# A nanobody against ribosomal protein bL25

The starting design is a nanobody that lies across the strands and neighbouring loops of bL25, a large ribosomal subunit protein from Francisella tularensis subsp. holarctica. Every structure and binding effect described here is computed, not measured.

Target sequence: MANFVLKAEKREDLGTGASRRLRRAGKIPAVIYGGEKEAVSVLLDHDKVLHSTEDKEFFSSEITLDIDGKQEKVIIKALQRHPYKVKLIHADFMRV

Starting design: QVQLQESGGGLVQPGGSLRLSCAASGFTGDVLITSWVRQAPGEGREWVSYIVVLVDEPYYARSVKGRFTIARDNVKNTLYLLMDSLKSDDTAVYYCARDTVDFETGVIRKHWGQGTQVTVSS

A model of the two together, with the target as the first chain:
């Protein structure tokens, strides 16, 4: 069953550049917005998101984002893909 | 060297209007979110409005919805906040903020301006 759950982490504001790069490897940046709340920038696992997009229901379904242990229900509103590679660049999720 | 520089604040009577500007310079990453945040004396920061850049959609805090309008001018690289029907509760320092990403490295950063004072007083 297409029960979409994605783990997300809030962006790292502090730390060394090398430490940040290691934590961001294989990650895709995303924005979570709407719901009369402040927008937040997060990182998701690139390959997990890419795999989810192989099911077309992903684009029409509610998605549960687990943001550092807190869950939010969202829909995907935009997805930017790399023009030359099989690679996701960034995603936007709107709170429902 | 990245900079966000706010202007347009001042003293205004209740019911009045102001236009805030935030000029951006020196940015090399892509912009994810551009926003206004305010801080009243002795209080924490309160988000006011933001644009999610990829979808080009504005969002407003409940306290300002219907009175404030956020807008971007991409040619001038400037964010605006048009404030109408101002109330004493709107008195605060207004900051613009910008969340950027370098898609090559995945580094996300939040940048802040210095702030501009808005005072609503009779």

Numbering runs sequentially along each chain, without an antibody scheme. The binder's CDR1 rests on target V31 and A39, while CDR2 covers target Y33 and reaches H90 and D92. Framework residues W47, R62 and K65 meet the target loop around E36. CDR3 spreads over target P29, S41 and L43 toward a helix bearing R20 and R24. Each round edits the template, meaning the best design so far.

Round 1. E57F, in CDR2, is predicted to leave binding about the same. The glutamate only grazes target Y33, and the phenylalanine finds no lasting partner for its ring. The starting design remains the template.

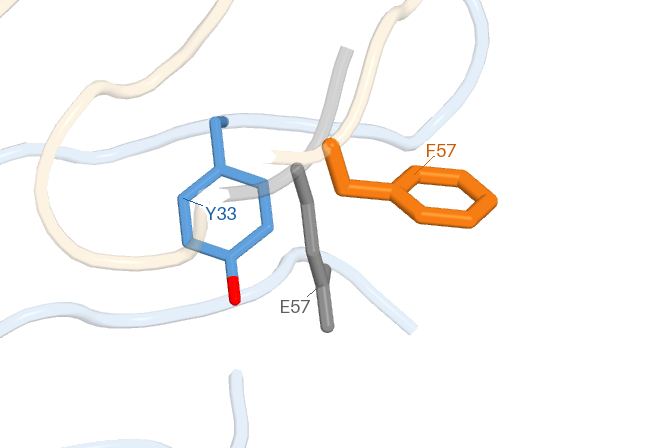
E57F beside target Y33, with the old side chain gray, the new one orange and target residues blue. Throughout, dashed lines are the polar contacts of just the one model drawn; a bond that most other predictions lack is treated as absent in the text.

Round 2. Y50M, also in CDR2, is expected to hurt binding. The tyrosine lies against target Y33, E38 and A39 and hydrogen bonds to the backbone of G34 and K37. Methionine still touches target Y33 and A39 but has no hydroxyl, and the lost bonds to the loop are a likely cause. The template keeps Y50.

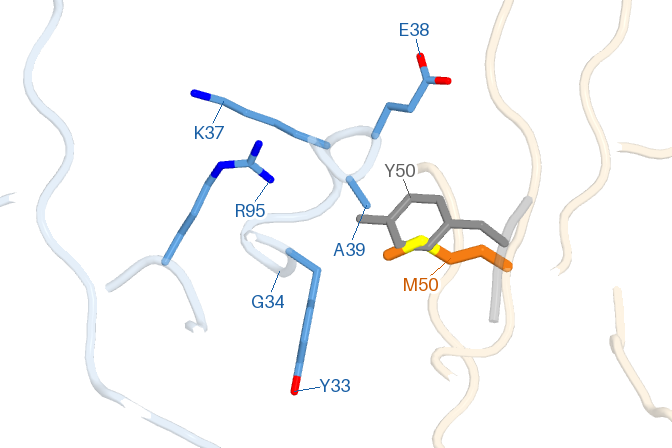
Y50M with target Y33, G34, K37, E38 and A39.

Round 3. The CDR3 edit F103Y is predicted to boost binding and enters the template. Both rings sit against target P29, I89 and H90, and the added hydroxyl shows no hydrogen bond. Elsewhere, binder V55 gains contact with target D92, but the contacts offer no clear reason for the improvement.

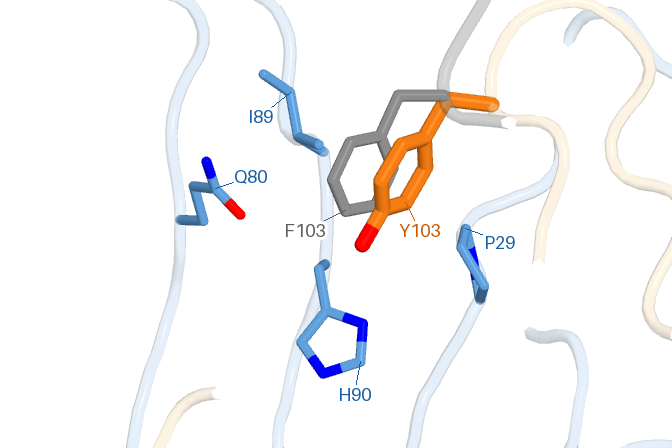
F103Y among target P29, Q80, I89 and H90.

Round 4. With T105Y in CDR3, predicted binding hardly moves. Where threonine brushes target R24, tyrosine leans on it and adds a hydrogen bond through its own backbone. Losses elsewhere, including binder Y103 against target I89, may offset this. The edit is not kept.

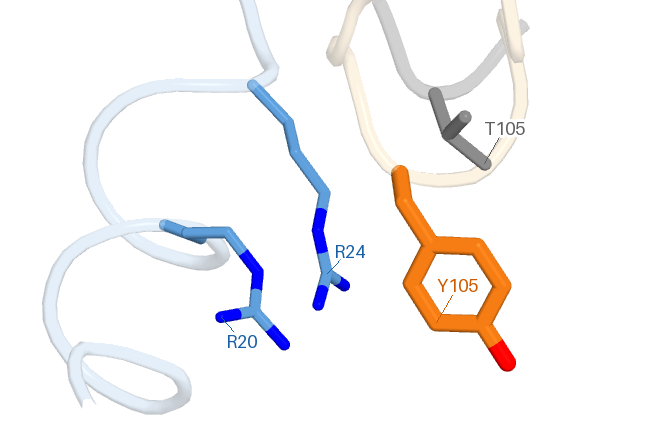
T105Y near target R20 and R24.

Round 5. Y50Q and Y59F in CDR2, together with Y103W in CDR3, are predicted to diminish binding sharply, and all are dropped. Binder Q50 bonds to the backbone of target A39 but gives up Y33 and the bonds to G34 and K37. Binder F59 and W103 keep their predecessors' partners. Round 2 makes position 50 the main suspect, though the three effects cannot be separated.

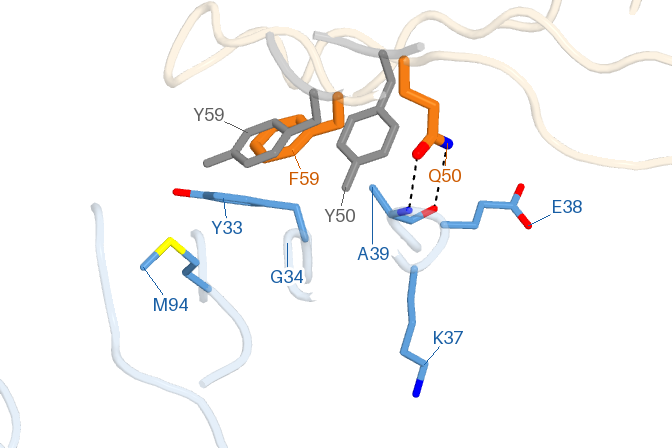
Y50Q and Y59F with target Y33, G34, K37, E38 and A39.

Round 6. V52P, in CDR2, is expected to help, and the template takes it. Proline stays against target Y33 and lets go of V31. Nearby, binder L54 reaches target Q80, and binder E57 forms a salt bridge with target K77. Because proline restricts the backbone, it may hold CDR2 in a shape that fits these strands.

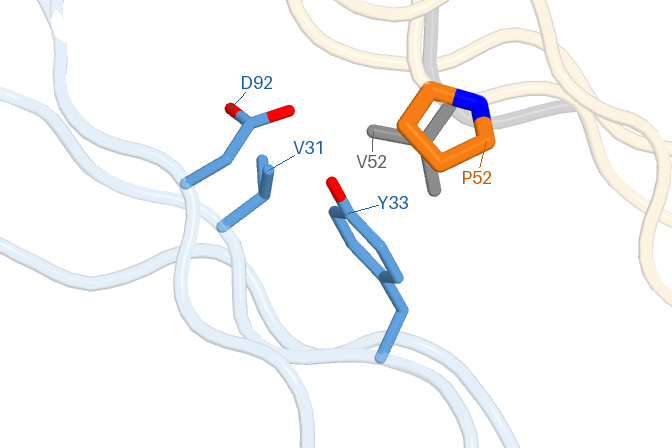
V52P with target V31, Y33 and D92.

Round 7. E57Q makes no appreciable difference to predicted binding. The neutral amide loses the salt bridge and only skims target K77, which suggests that this charge pair contributes little, as is common for pairs exposed to water. The template keeps E57.

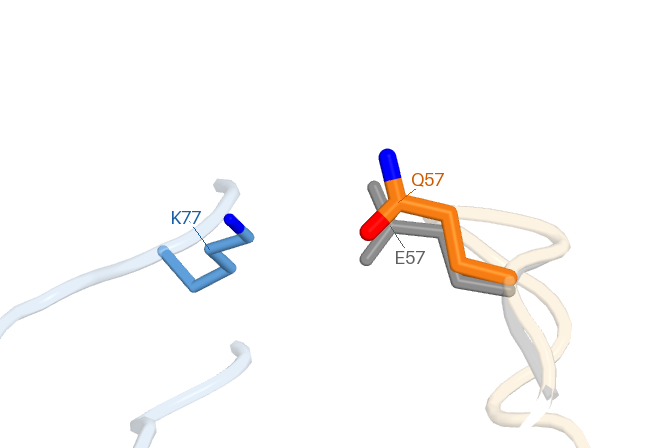
E57Q beside target K77.

Round 8. E57D is expected neither to help nor to hurt. Aspartate keeps the charge on a shorter side chain and holds no stable contact with the target. The bridge to target K77 again looks dispensable, and the template stands.

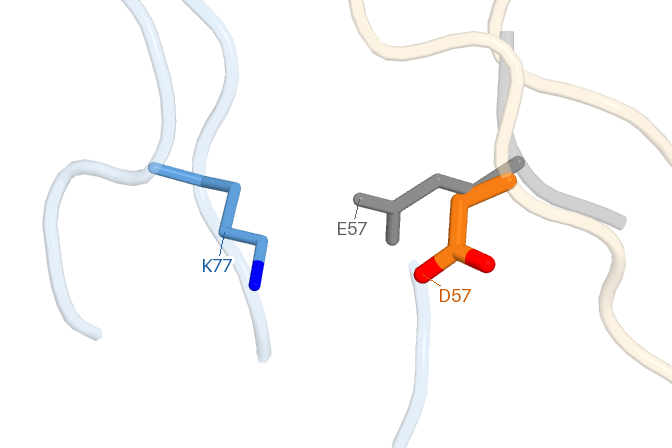
E57D beside target K77.

Round 9. R109H, in CDR3, leaves predicted binding level. The arginine sits near target R20, positive against positive, whereas histidine rests on target R21. Removing the like-charge pairing brings no net gain, so any repulsion is probably mild. R109 stays in the template.

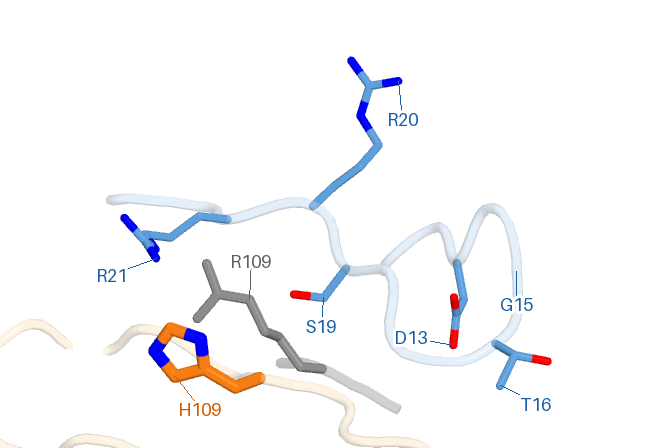
R109H near target T16, S19, R20 and R21.

Round 10. Combining Y50F and L54Q in CDR2 with I108K in CDR3 is expected to hurt binding badly. Binder Q54 adds hydrogen bonds to target Q80, H90 and D92. Binder K108 keeps the isoleucine's contacts with target S41 and L43, and adds hydrogen bonds and a salt bridge to target E12. Binder F50 preserves the ring contacts but loses the bonds to the target's loop backbone. That loss, or the cost of stripping water from the new polar groups, could explain the result. None of the edits is kept.

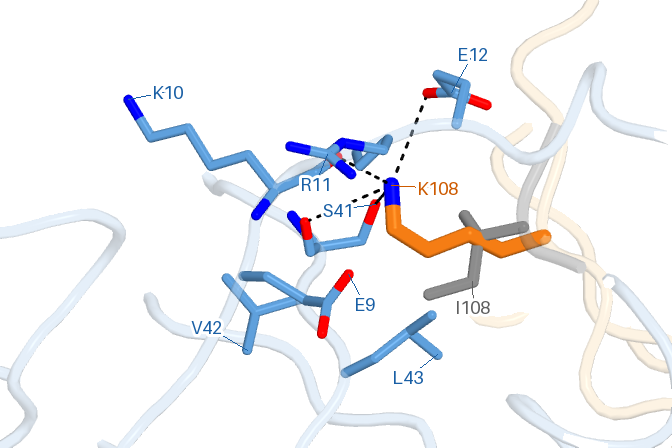
I108K with target K10, E12, S41, V42 and L43.

Round 11. For T105K, the prediction is essentially unchanged binding. Threonine has only a glancing contact with target R20, and lysine is just as loosely placed by S19, L22 and R23. An extra positive charge seems tolerated here, but it is not carried forward.

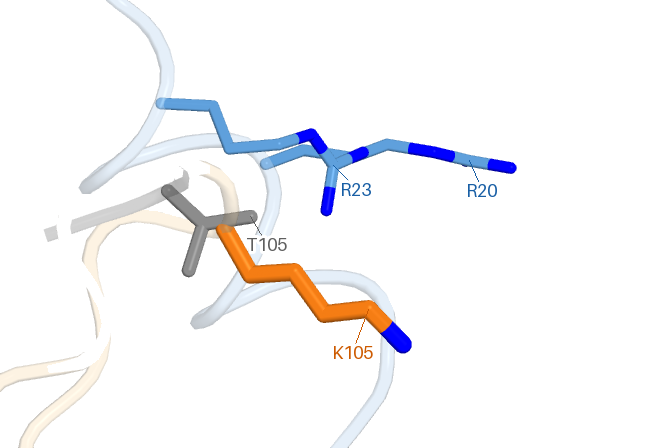
T105K near target R20 and R23.

Round 12. The CDR2 edit V55F is predicted to diminish binding. Like valine, phenylalanine touches target K77, and its backbone gains a hydrogen bond to target D92. However, binder E57 loses its salt bridge and binder I33 leaves target A39. Both losses are tolerated in other rounds, so they explain little, and the ring may simply be too bulky here. The template keeps V55.

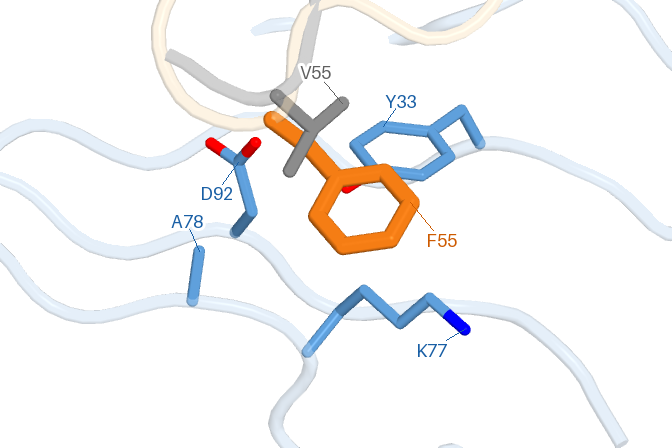
V55F with target Y33, K77, A78 and D92.

Round 13. V101F, T105D and V107Y, all in CDR3, are together expected to help slightly, and all enter the template. Binder F101 extends the valine's contact with target P29 to L43. Positions 105 and 107, previously almost free, now engage the target helix: the backbone of binder D105 bonds to R24, while binder Y107 lies along R20 and R24 and hydrogen bonds to R20. Aromatic rings suit both hydrophobic patches and the flat ends of arginines, but no single edit can be credited.

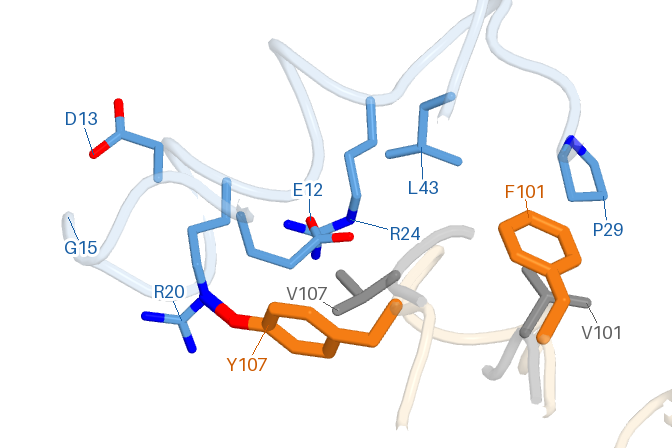
V107Y and V101F with target R20, R24, P29 and L43.

Round 14. I33M in CDR1, with D99T and Y103L in CDR3, has little net effect on predicted binding. Binder M33 keeps target V31 and adds A39, while binder T99 loses the hydrogen bond to target S41. Binder Y103 by now only grazes target I89, and leucine has no steady partner, which may explain why the ring can be spared. The template is unchanged.

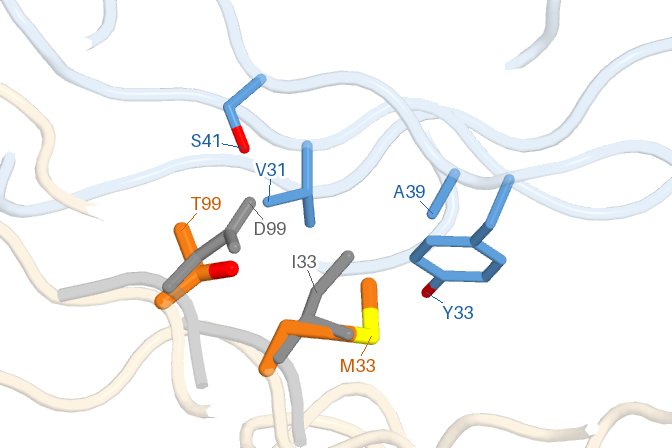
I33M and D99T with target V31, Y33, A39 and S41.

Round 15. The reversion Y107V is predicted to bind about as well as the template. Valine gives up target R20 but touches E12 and R24, and binder D105 gains a salt bridge with target R21. The loop appears to have more than one way of meeting the helix. The template retains Y107.

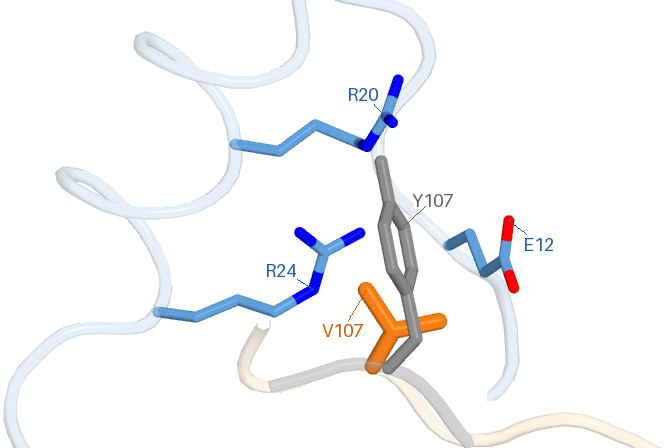
Y107V with target E12, R20 and R24.

Round 16. F101V, another reversion, leaves expected binding much as it is. Valine holds target P29 and loses L43. Taken with round 15, this suggests that neither ring from round 13 is individually needed for that small gain. F101 remains in the template.

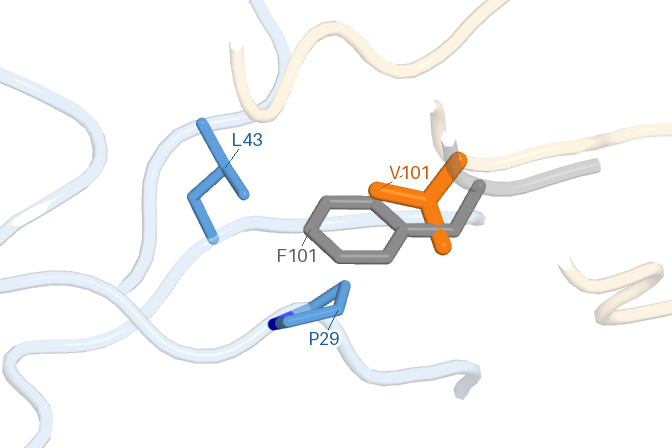
F101V with target P29 and L43.

Round 17. I33T, in CDR1, is predicted to be roughly neutral. Threonine is branched like isoleucine and keeps the contact with target V31, so a smaller, more polar side chain seems sufficient. The edit is not adopted.

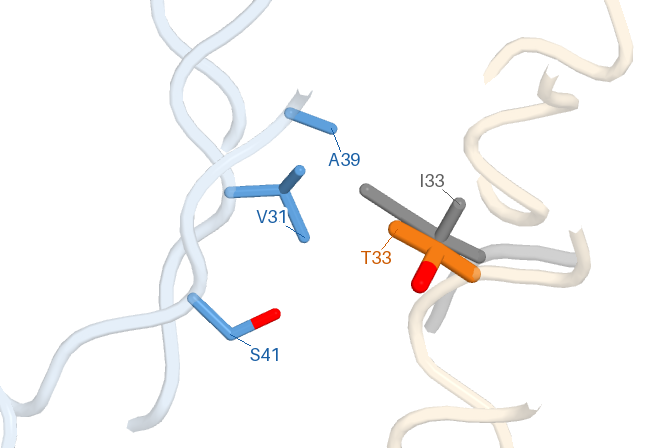
I33T with target V31, A39 and S41.

Round 18. P52V in CDR2, with G106V and Y107V in CDR3, is expected to hurt, and the template stays as it is. Binder V52 regains target V31, binder V106 presses on target R24 where glycine only brushes it, and binder V107 trades the helix arginines for target E12. Since Y107V alone is neutral, undoing the proline from round 6 is a plausible cause, though losing glycine's flexibility may also count.

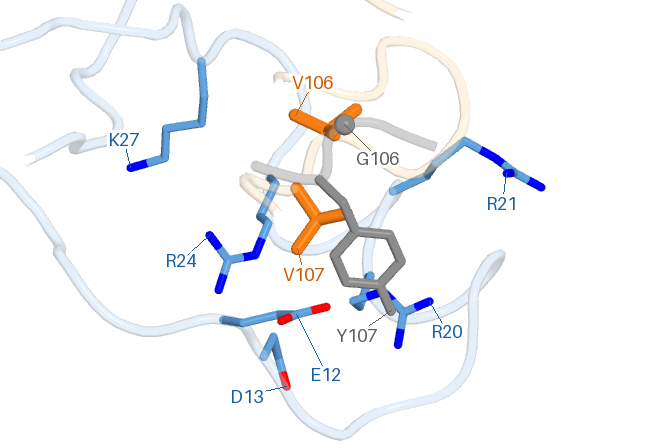
Y107V and G106V with target E12, R20, R21 and R24.

The best design is the template from round 13, carrying V52P, V101F, F103Y, T105D and V107Y. It is predicted to bind far better than the starting design, and its interface is modelled with confidence.

Final design: QVQLQESGGGLVQPGGSLRLSCAASGFTGDVLITSWVRQAPGEGREWVSYIPVLVDEPYYARSVKGRFTIARDNVKNTLYLLMDSLKSDDTAVYYCARDTFDYEDGYIRKHWGQGTQVTVSS

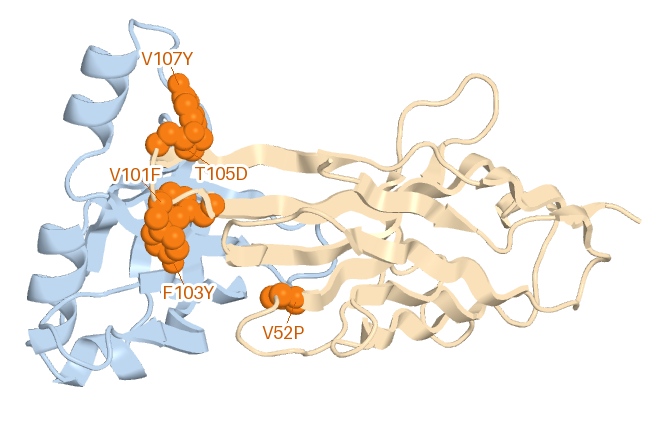
The final complex, with the target pale blue, the binder pale orange and side chains that differ from the start as orange spheres.

Against this target, the predictions favor a binder anchored by CDR2 on target Y33 and the loop that follows it. Binder position 50 does best with tyrosine, which offers both a ring and a hydroxyl for the loop backbone, and position 52 prefers proline to valine. Binder W47 and Y59 flank this site, while L32, L54 and I108 lay hydrophobic side chains on the target's strands, although none of these is tested alone.

In CDR3, the predictions favor tyrosine over phenylalanine at 103, for unclear reasons. They slightly favor the combination of F101 over target P29 and L43 with D105 and Y107 at the arginine-rich helix. Binder positions 33, 57, 105 and 109 tolerate the substitutions tried. The changes to avoid are replacing binder Y50, putting a bulky ring at 55 and, less certainly, making 54 and 108 polar or giving up the glycine at 106. Extra hydrogen bonds and salt bridges do not by themselves mean better predicted binding.